# An antibody Fv against a Patescibacteria HEPN domain

The starting design is an antibody Fv that sits across a partly helical surface of a HEPN domain-containing protein from the Patescibacteria group. All structures and binding outcomes here are computer predictions, not measurements.

Target: MPYKDKSADWLFFAESDLKTAKAAFKEKIYHIVCFHCHQTMEKSFKAVLARHQRQIPKIHFLAVLFASIVPLEKPKLPEEEVLFMDRFYFPTRYPDTLPGSLPEGLPDKADAAKALEIAEKTLALIKNLLAKKKL

Starting design: VH: EVQLVESGGGLVQPGGSLRLSCAASGFTVNDYFIHWVRQAPGKGLEWVASIYALLRVTYYADSVKGRFTISADTSKNTAYLQMNSLRAEDTAVYYCARVLYDPQSIRLDYWGQGTLVTVSS VL: DIQMTQSPSSLSASVGDRVTITCRASQSISNLFAWYQQKPGKAPKLLIYSASTLASGVPSRFSGSRSGTDFTLTISSLQPEDFATYYCQQLSLTLRATFGQGTKVEIK

This is the structural model for those sequences.
């Protein structure tokens, strides 16, 4: 049976996260903005793995996902931006931690604005990469 | 206890081949990147190759690309470095090291003892 | 293509001295930066990661700092067991790694 490319599904969910982040920004709920920006980047990277028929890991660390996709598509994304966004993920093993929070508290408007810029750039970059035929 | 043990080093002629092993214990090799780092006699450290076996991710230094192949056998909890077309400049002690990821860092936290590869006529 | 220029290449110091080793990156890099200690005949040992975080079991006399592209390892009071060669390392998310050429610390 031919492999079904699920990259479009991952991009759809990534875009849903980005829209949610933008709505949360209007409502000044900055930790929710940062969480959904992280999810936008995570799902964008998983779309690359899906396009290349790779196992989709239950890993949420953007640094590991980024290392896994660079050989496949070589995204032009500064490593500092991946590391910045990775700060906003707290695994379920930290039940007292709010989604999108930092170790020292909640992110501010500047953090949220930067997270939105990075997430929007990342989603656009990955959509463009996956729209091209890979030859 | 986390431990890595290299083996398979020895004397080989130029153009020859050798396979190094990195046996891991105290952790699952599939869950980490494993690096090979070499040190020529009297010289500094040089990264050679990396593998993340779970996702079949490999990286190679330009000096070894096309000649060396890194792999892993998860059933034996062991990483391998297949070295082909060996040259005199490949003479070194070869270390394997574990790469630890956490949300804010990447680091080589455990190293093996090294295995010596000598490429000489 | 990041180069790490480590200085000095060697130094001699007395027990109790403050020792400083510097590593400069050829371009801006992330905070994925580490220091390693290597004693003769032994594998390298991680001292500091993320430029300034002390690894488990490393004595508090070791510290790391960063200013732009300059990274510094400091030993506040040199001990006889600190005779070793020290290497800086940057690590990219693509897991390409670059080591400095090393600094040999000799105890008098």
């Amino acid at each position: 049976m031919p492999y079904k490319d699920k990259s479009a599904d991952w991009l759809f969910f990534a875009e849903s996260d980005l829209k949610t982040a933008k709505a949360a920004f209007k409502e000044k709920i900055y930790h929710i903005v940062c969480f959904h920006c992280h999810q936008t980047m995570e799902k964008s990277f998983k779309a690359v793995l899906a396009r290349h028929q790779r196992q989709i890991p239950k890993i949420h660390f953007l640094a590991v996902l980024f290392a896994s996709i660079v050989p496949l598509e070589k995204p032009k994304l500064p490593e500092e931006e991946v590391l910045f966004m990775d700060r906003f993920y707290f695994p379920t093993r930290y039940p007292d931690t709010l989604p999108g929070s930092l170790p020292e508290g909640l992110p501010d408007k500047a953090d949220a604005a930067k997270a939105l810029e990075i997430a929007e750039k990342t989603l656009a970059l990955i959509k463009n990469l996956l729209a091209k035929k890979k030859l | 206890e986390v431990q890595l043990v290299e083996s398979g080093g020895g004397l080989v002629q130029p153009g020859g081949s050798l396979r190094l092993s990195c046996a891991a214990s105290g952790f699952t090799v599939n869950d980490y990147f494993i690096h090979w780092v070499r040190q020529a006699p009297g010289k500094g450290l040089e990264w050679v190759a990396s593998i993340y076996a779970l996702l079949r991710v490999t990286y190679y230094a330009d000096s070894v690309k096309g000649r060396f192949t890194i792999s892993a056998d998860t059933s034996k909890n062991t990483a391998y470095l297949q070295m082909n077309s060996l040259r005199a400049e490949d003479t070194a002690v070869y270390y394997c090291a574990r790469v630890l990821y956490d949300p804010q860092s990447i680091r080589l936290d455990y190293w093996g003892q090294g295995t010596l590869v000598t490429v000489s006529s | 293509d990041i180069q790490m220029t480590q200085s000095p290449s060697s130094l001699s110091a007395s027990v109790g001295d403050r020792v400083t080793i510097t590593c400069r990156a050829s371009q801006s890099i992330s905070n994925l930066f580490a220091w390693y200690q290597q004693k003769p005949g032994k594998a390298p040992k991680l001292l500091i990661y993320s430029a300034s975080t002390l690894a488990s079991g490393v004595p508090s006399r070791f510290s790391g700092s960063r200013s732009g592209t300059d990274f510094t390892l400091t030993i506040s009071s040199l001990q006889p067991e600190d005779f070793a060669t020290y290497y800086c390392q940057q690590l990219s998310l693509t897991l390409r790694a670059t080591f400095g050429q090393g600094t040999k610390v000799e105890i008098k």

Numbering runs sequentially along each chain. Binder residues are marked heavy or light, and unmarked residues belong to the target.

In CDR-H2, heavy Tyr52 touches Ile59 and Val64, while heavy Tyr59 hydrogen-bonds to the Ala67 backbone. Heavy Phe33 rests on Ala67, and heavy Tyr101 covers Ala63 and Val64. In CDR-L3, light Leu93 nestles among Ala63, Phe66, Glu79, Val82 and Leu83. Each step modifies the reference, meaning the best design so far.

## Step 1: heavy L55S, heavy P103Y, light L32I

With these substitutions, predicted binding improves, and they become part of the reference. In CDR-H3, heavy Pro103 touches only Phe61, whereas heavy Tyr103 reaches Arg87, Tyr89, Phe90, Pro91 and Pro103 and hydrogen-bonds to the Arg87 backbone. Heavy Gln104 gains a bond to the Leu83 backbone. Heavy Ser55 gives up packing on Pro57 and Ser68, and light Ile32 stays on Leu83. The tyrosine plausibly helps most, but is not isolated.

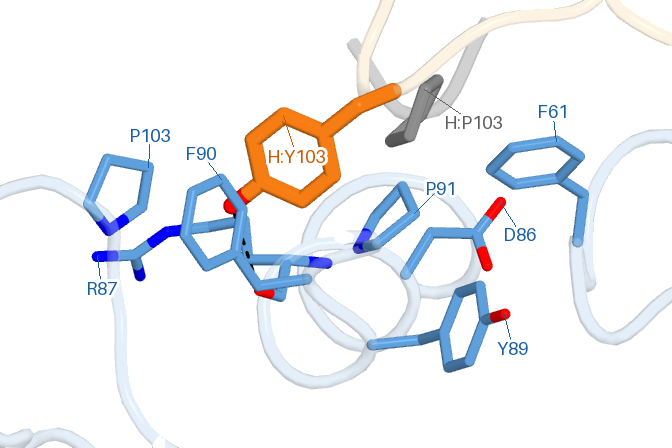
Heavy P103Y near Arg87, Tyr89 and Phe90, with the old side chain gray, the new one orange and target residues blue. These views use one predicted model apiece and draw its polar contacts as dashes; the discussion ignores those that don't recur across predictions.

## Step 2: heavy D102E, light I32V

If tested, this pair is expected to come out behind the reference. Heavy Asp102 only grazes Phe61, while the longer glutamate forms a salt bridge with Arg93. Light Val32 still meets Leu83. However, heavy Tyr103 and heavy Gln104 lose their bonds to the target backbone, which may outweigh the new charge pair.

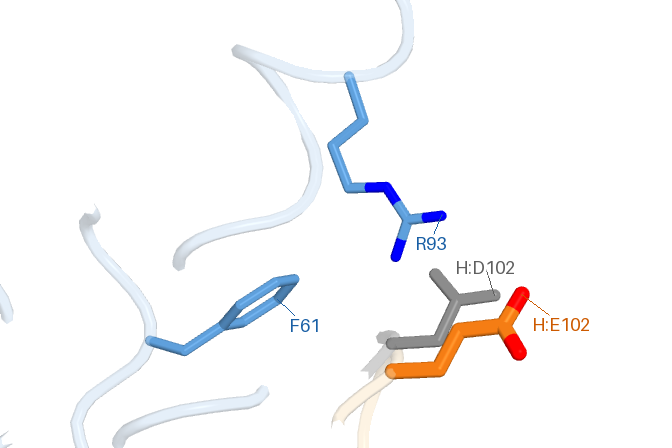
Heavy D102E with Phe61 and Arg93.

## Step 3: heavy Y101F, heavy Y103P, light F33L

When introduced, these substitutions sharply impair predicted binding. Heavy Phe101 keeps Ala63 and Val64 and adds Ala67, and light position 33 has no stable contact either way. Heavy Pro103 retreats to Phe61, so losing the tyrosine's contacts is the likeliest cost.

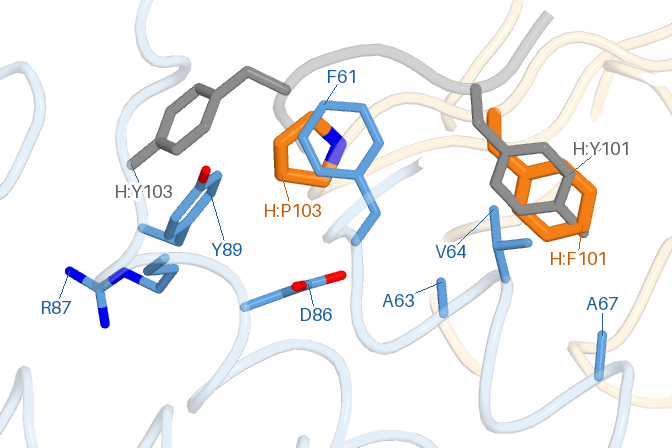
Heavy Y103P and Y101F near Phe61, Val64 and Arg87.

## Step 4: heavy F33R, heavy D102S, heavy Q104Y

Predicted affinity after this set is greatly reduced, and no reliable pose emerges. Arginine brings charge to a nonpolar contact with Ala67, and tyrosine replaces the glutamine bonded to the Leu83 backbone. Either could matter more than the marginal contact at heavy position 102.

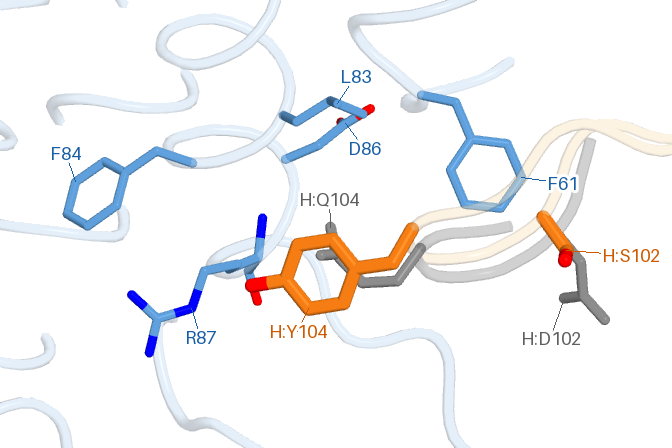
Heavy Q104Y and D102S laid onto the earlier pose, near Phe61, Leu83 and Arg87.

## Step 5: heavy Y103V, light I32F, light L93V

Here, modelled binding suffers badly, and the Fv cannot be placed with confidence. The valines shorten the broadly engaged heavy Tyr103 and light Leu93, probably leaving gaps. Light Phe32 also adds bulk beside Leu83.

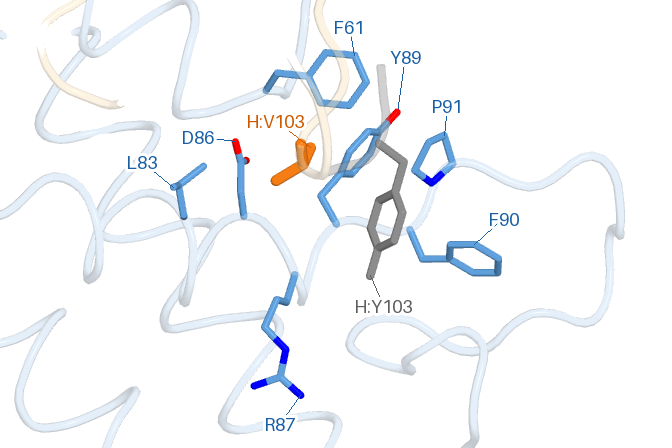
Heavy Y103V laid onto the earlier pose, near Arg87, Tyr89 and Phe90.

## Step 6: heavy Y103F, light S92D

This variant is predicted to trail the reference, and its pose changes. Heavy Phe103 lacks the hydroxyl, loses the Arg87 bond and merely brushes Tyr89. Light Ser92 grazes Glu79, whereas the aspartate holds no contact, possibly through charge repulsion.

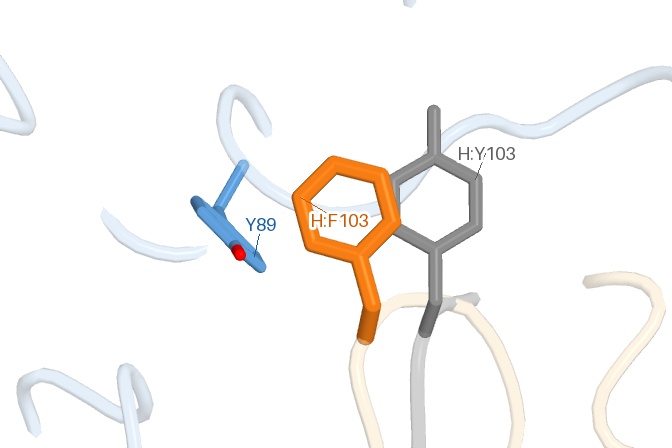
Heavy Y103F beside Tyr89, with the old binder laid onto the new pose.

## Step 7: heavy L54F, heavy I106V, light L93I

Together, these substantially weaken predicted binding and shift the pose. Heavy position 54 moves from Gln55 and Pro57 to Leu49 and Ser68, and heavy position 106 from the edge of Ala63 to Phe61. Light Ile93 leaves the leucine's pocket for Phe61 and Asp86, suggesting that branching near the backbone may fit poorly there.

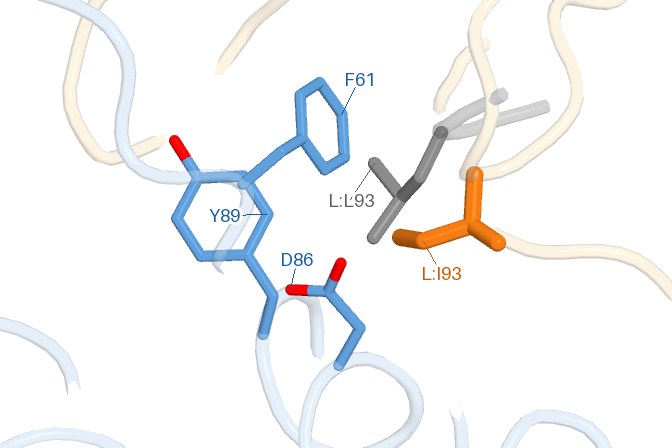
Light L93I near Phe61 and Asp86, with the old binder laid onto the new pose.

## Step 8: heavy F33M, light L93N

Computed affinity falls steeply, with no dependable pose. Methionine removes the ring on Ala67, while asparagine offers a polar amide to the largely hydrophobic pocket around Phe66. Their separate costs are unknown.

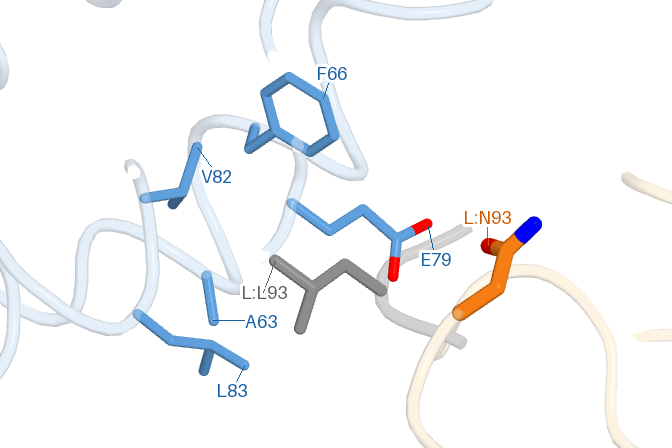
Light L93N laid onto the earlier pose, near Phe66, Val82 and Leu83.

## Step 9: heavy Y52F, heavy I106T, light S30R

Predicted binding suffers heavily, and placement becomes uncertain. Heavy Tyr52 lies on Pro57 and Val64, which phenylalanine could also do. Heavy Ile106 and light Ser30 only skim Ala63 and Leu83, respectively. These contacts do not explain the loss.

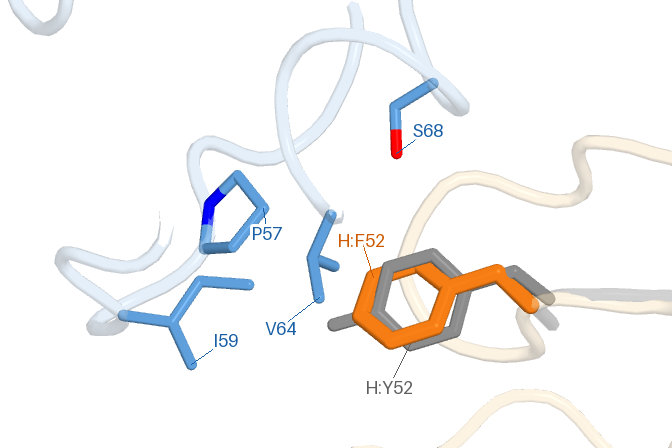
Heavy Y52F near Pro57 and Val64.

## Step 10: heavy Y52I, heavy V57K, heavy Y59V

If tested, this trio is expected to fall far behind the reference, and it has no trustworthy pose. It removes the rings on Val64 and Pro71 and the hydroxyl bonded to Ala67. Lysine also puts charge where heavy Val57 meets Ser68 and Pro71.

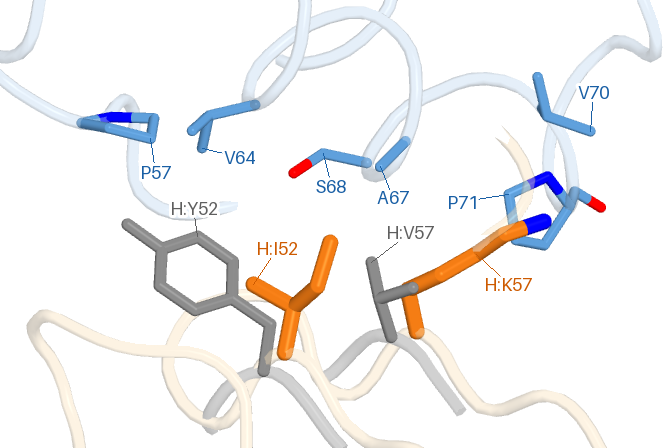
Heavy Y52I and V57K laid onto the earlier pose, near Val64, Ser68 and Pro71.

## Step 11: heavy V57N, heavy Y101D

These substitutions severely impair modelled binding, and the Fv repositions. Heavy Asn57 leaves Ser68 and Pro71. Heavy Asp101 trades Ala63 and Val64 for Ile59 and hydrogen bonds to His60 and Tyr89. The polar contacts apparently cannot replace the lost packing.

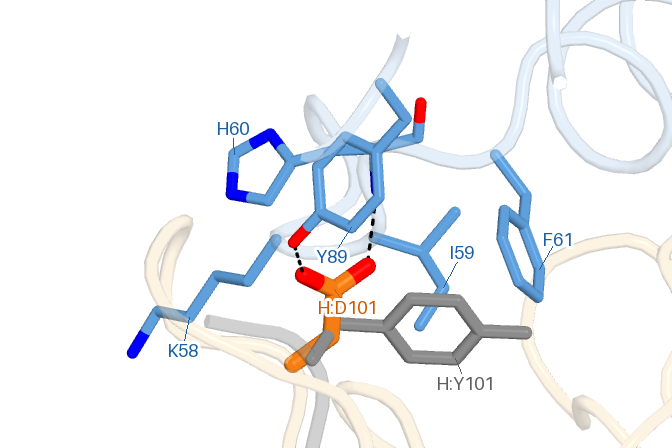
Heavy Y101D near His60 and Tyr89, with the old binder laid onto the new pose.

## Step 12: heavy L54Y, heavy S55V, light S92R

Predicted affinity rises, making this the reference. Heavy Tyr54 keeps Gln55 and Pro57. Heavy Val55 retains the backbone bond to Arg54 and adds packing on Pro57, while heavy Arg56 gains bonds to Gln53 and Arg54. Light Arg92 turns a glancing contact with Glu79 into a salt bridge. Both packing and charge may contribute, although heavy Tyr103 slips off Tyr89.

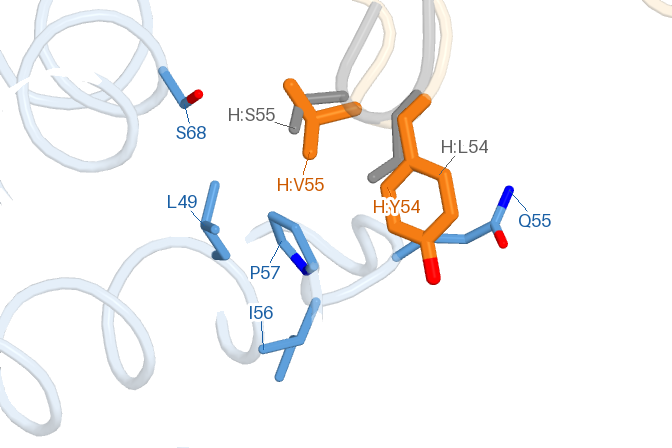
Heavy S55V and L54Y near Gln55, Pro57 and Ser68.

## Step 13: heavy V55I, heavy R56T, heavy Y59L

With this set, predicted binding deteriorates greatly. Heavy Ile55 reaches Leu49 but loses its bond to Arg54. Heavy Thr56 removes a like-charge pairing with Arg54, along with the bonds to that loop. Heavy Leu59 keeps Pro71 but cannot bond to Ala67. The lost hydrogen bonds probably dominate.

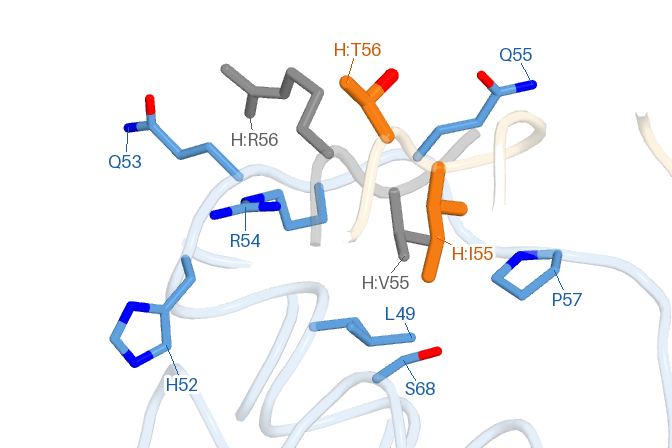
Heavy V55I and R56T near Leu49, Gln53 and Arg54.

## Step 14: heavy V55I, heavy Y59H

This pair is expected to finish behind the reference. Heavy Ile55 again reaches Leu49, now keeping the Arg54 bond. Heavy His59 preserves the Ala67 bond but no longer packs there, and heavy Tyr103 loses packing on Arg87. The retained bonds may explain why the loss is smaller than in step 13.

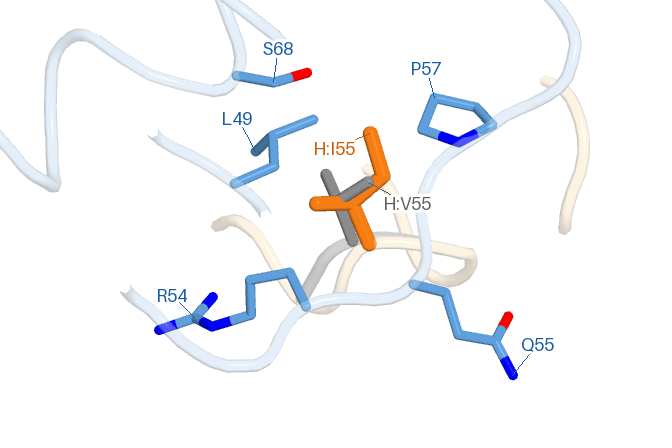
Heavy V55I near Leu49, Arg54 and Pro57.

## Step 15: heavy T58A, heavy D102S

Once introduced, these improve predicted binding and are carried forward. Before and after, heavy positions 58 and 102 only brush Pro71 and Phe61, respectively. The gains lie nearby, as heavy Tyr54 adds Ile56, heavy Val55 adds Ser68 and heavy Val57 adds Leu72. Smaller side chains may let the loops settle closer.

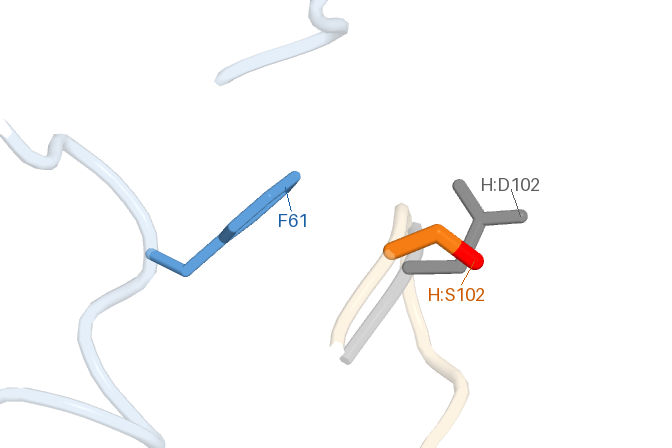
Heavy D102S beside Phe61.

## Step 16: heavy F33Y, heavy Y101M

Modelled affinity is much reduced. Heavy Tyr33 adds bonds to the Ala67 and Ser68 backbones, and heavy Met101 keeps Ala63 and Val64. Yet heavy Tyr103 loses Tyr89 and its Arg87 bond, and heavy Gln104 leaves Arg87, suggesting a disturbed CDR-H3.

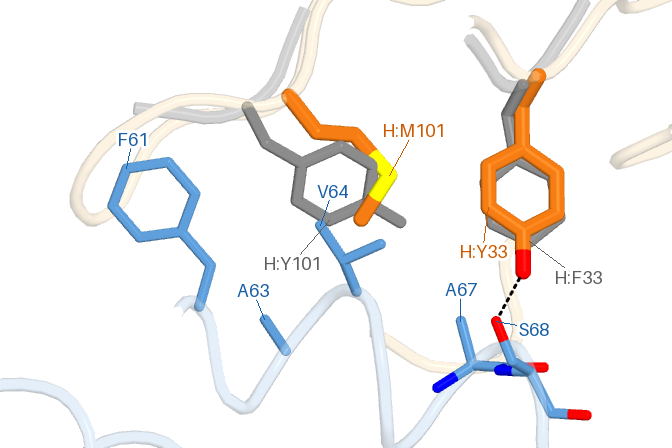
Heavy Y101M and F33Y near Val64, Ala67 and Ser68.

## Step 17: heavy V55F, heavy Y103F, light L93D

Predicted binding suffers severely, leaving no credible pose. Heavy Phe55 adds bulk against Pro57 and Ser68, heavy Phe103 lacks the hydroxyl that bonds to Arg87, and light Asp93 puts an acid in the pocket beside Glu79. Any of these could contribute.

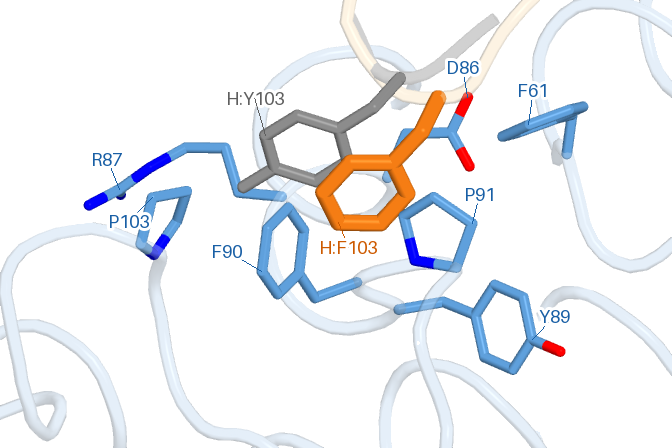
Heavy Y103F laid onto the earlier pose, near Arg87, Tyr89 and Phe90.

## What this target wants

The best design comes from step 15, with a confidently modelled interface and far better predicted binding than the start. It carries heavy L54Y, L55V, T58A, D102S and P103Y, plus light L32I and S92R.

Final design: VH: EVQLVESGGGLVQPGGSLRLSCAASGFTVNDYFIHWVRQAPGKGLEWVASIYAYVRVAYYADSVKGRFTISADTSKNTAYLQMNSLRAEDTAVYYCARVLYSYQSIRLDYWGQGTLVTVSS VL: DIQMTQSPSSLSASVGDRVTITCRASQSISNIFAWYQQKPGKAPKLLIYSASTLASGVPSRFSGSRSGTDFTLTISSLQPEDFATYYCQQLRLTLRATFGQGTKVEIK

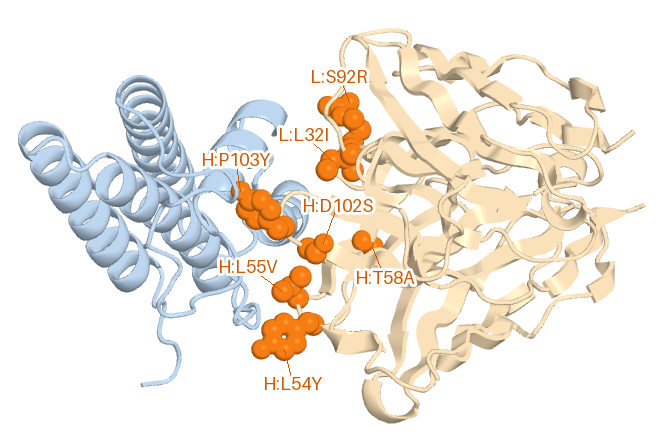
The final complex, with the target pale blue, the binder pale orange and side chains that differ from the start as orange spheres.

Because substitutions come in groups, individual preferences are inferred. The predictions favor heavy Tyr103 and heavy Gln104 bonding to the backbone at Arg87 and Leu83, with light Leu93 filling the pocket by Phe66. They favor aromatic cover from heavy Phe33, heavy Tyr52, heavy Tyr59 and heavy Tyr101 along the Ala63 to Pro71 stretch.

Around Pro57 and Ser68, they favor tyrosine at heavy position 54 and compact valines at heavy positions 55 and 57, with heavy Arg56 retained. Light Arg92 complements Glu79, and small residues suit heavy positions 58 and 102.

They disfavor charged or polar replacements at hydrophobic contacts, swapping out light Leu93 or heavy Tyr103, and new polar contacts that come at the expense of the CDR-H3 bonds to the target backbone.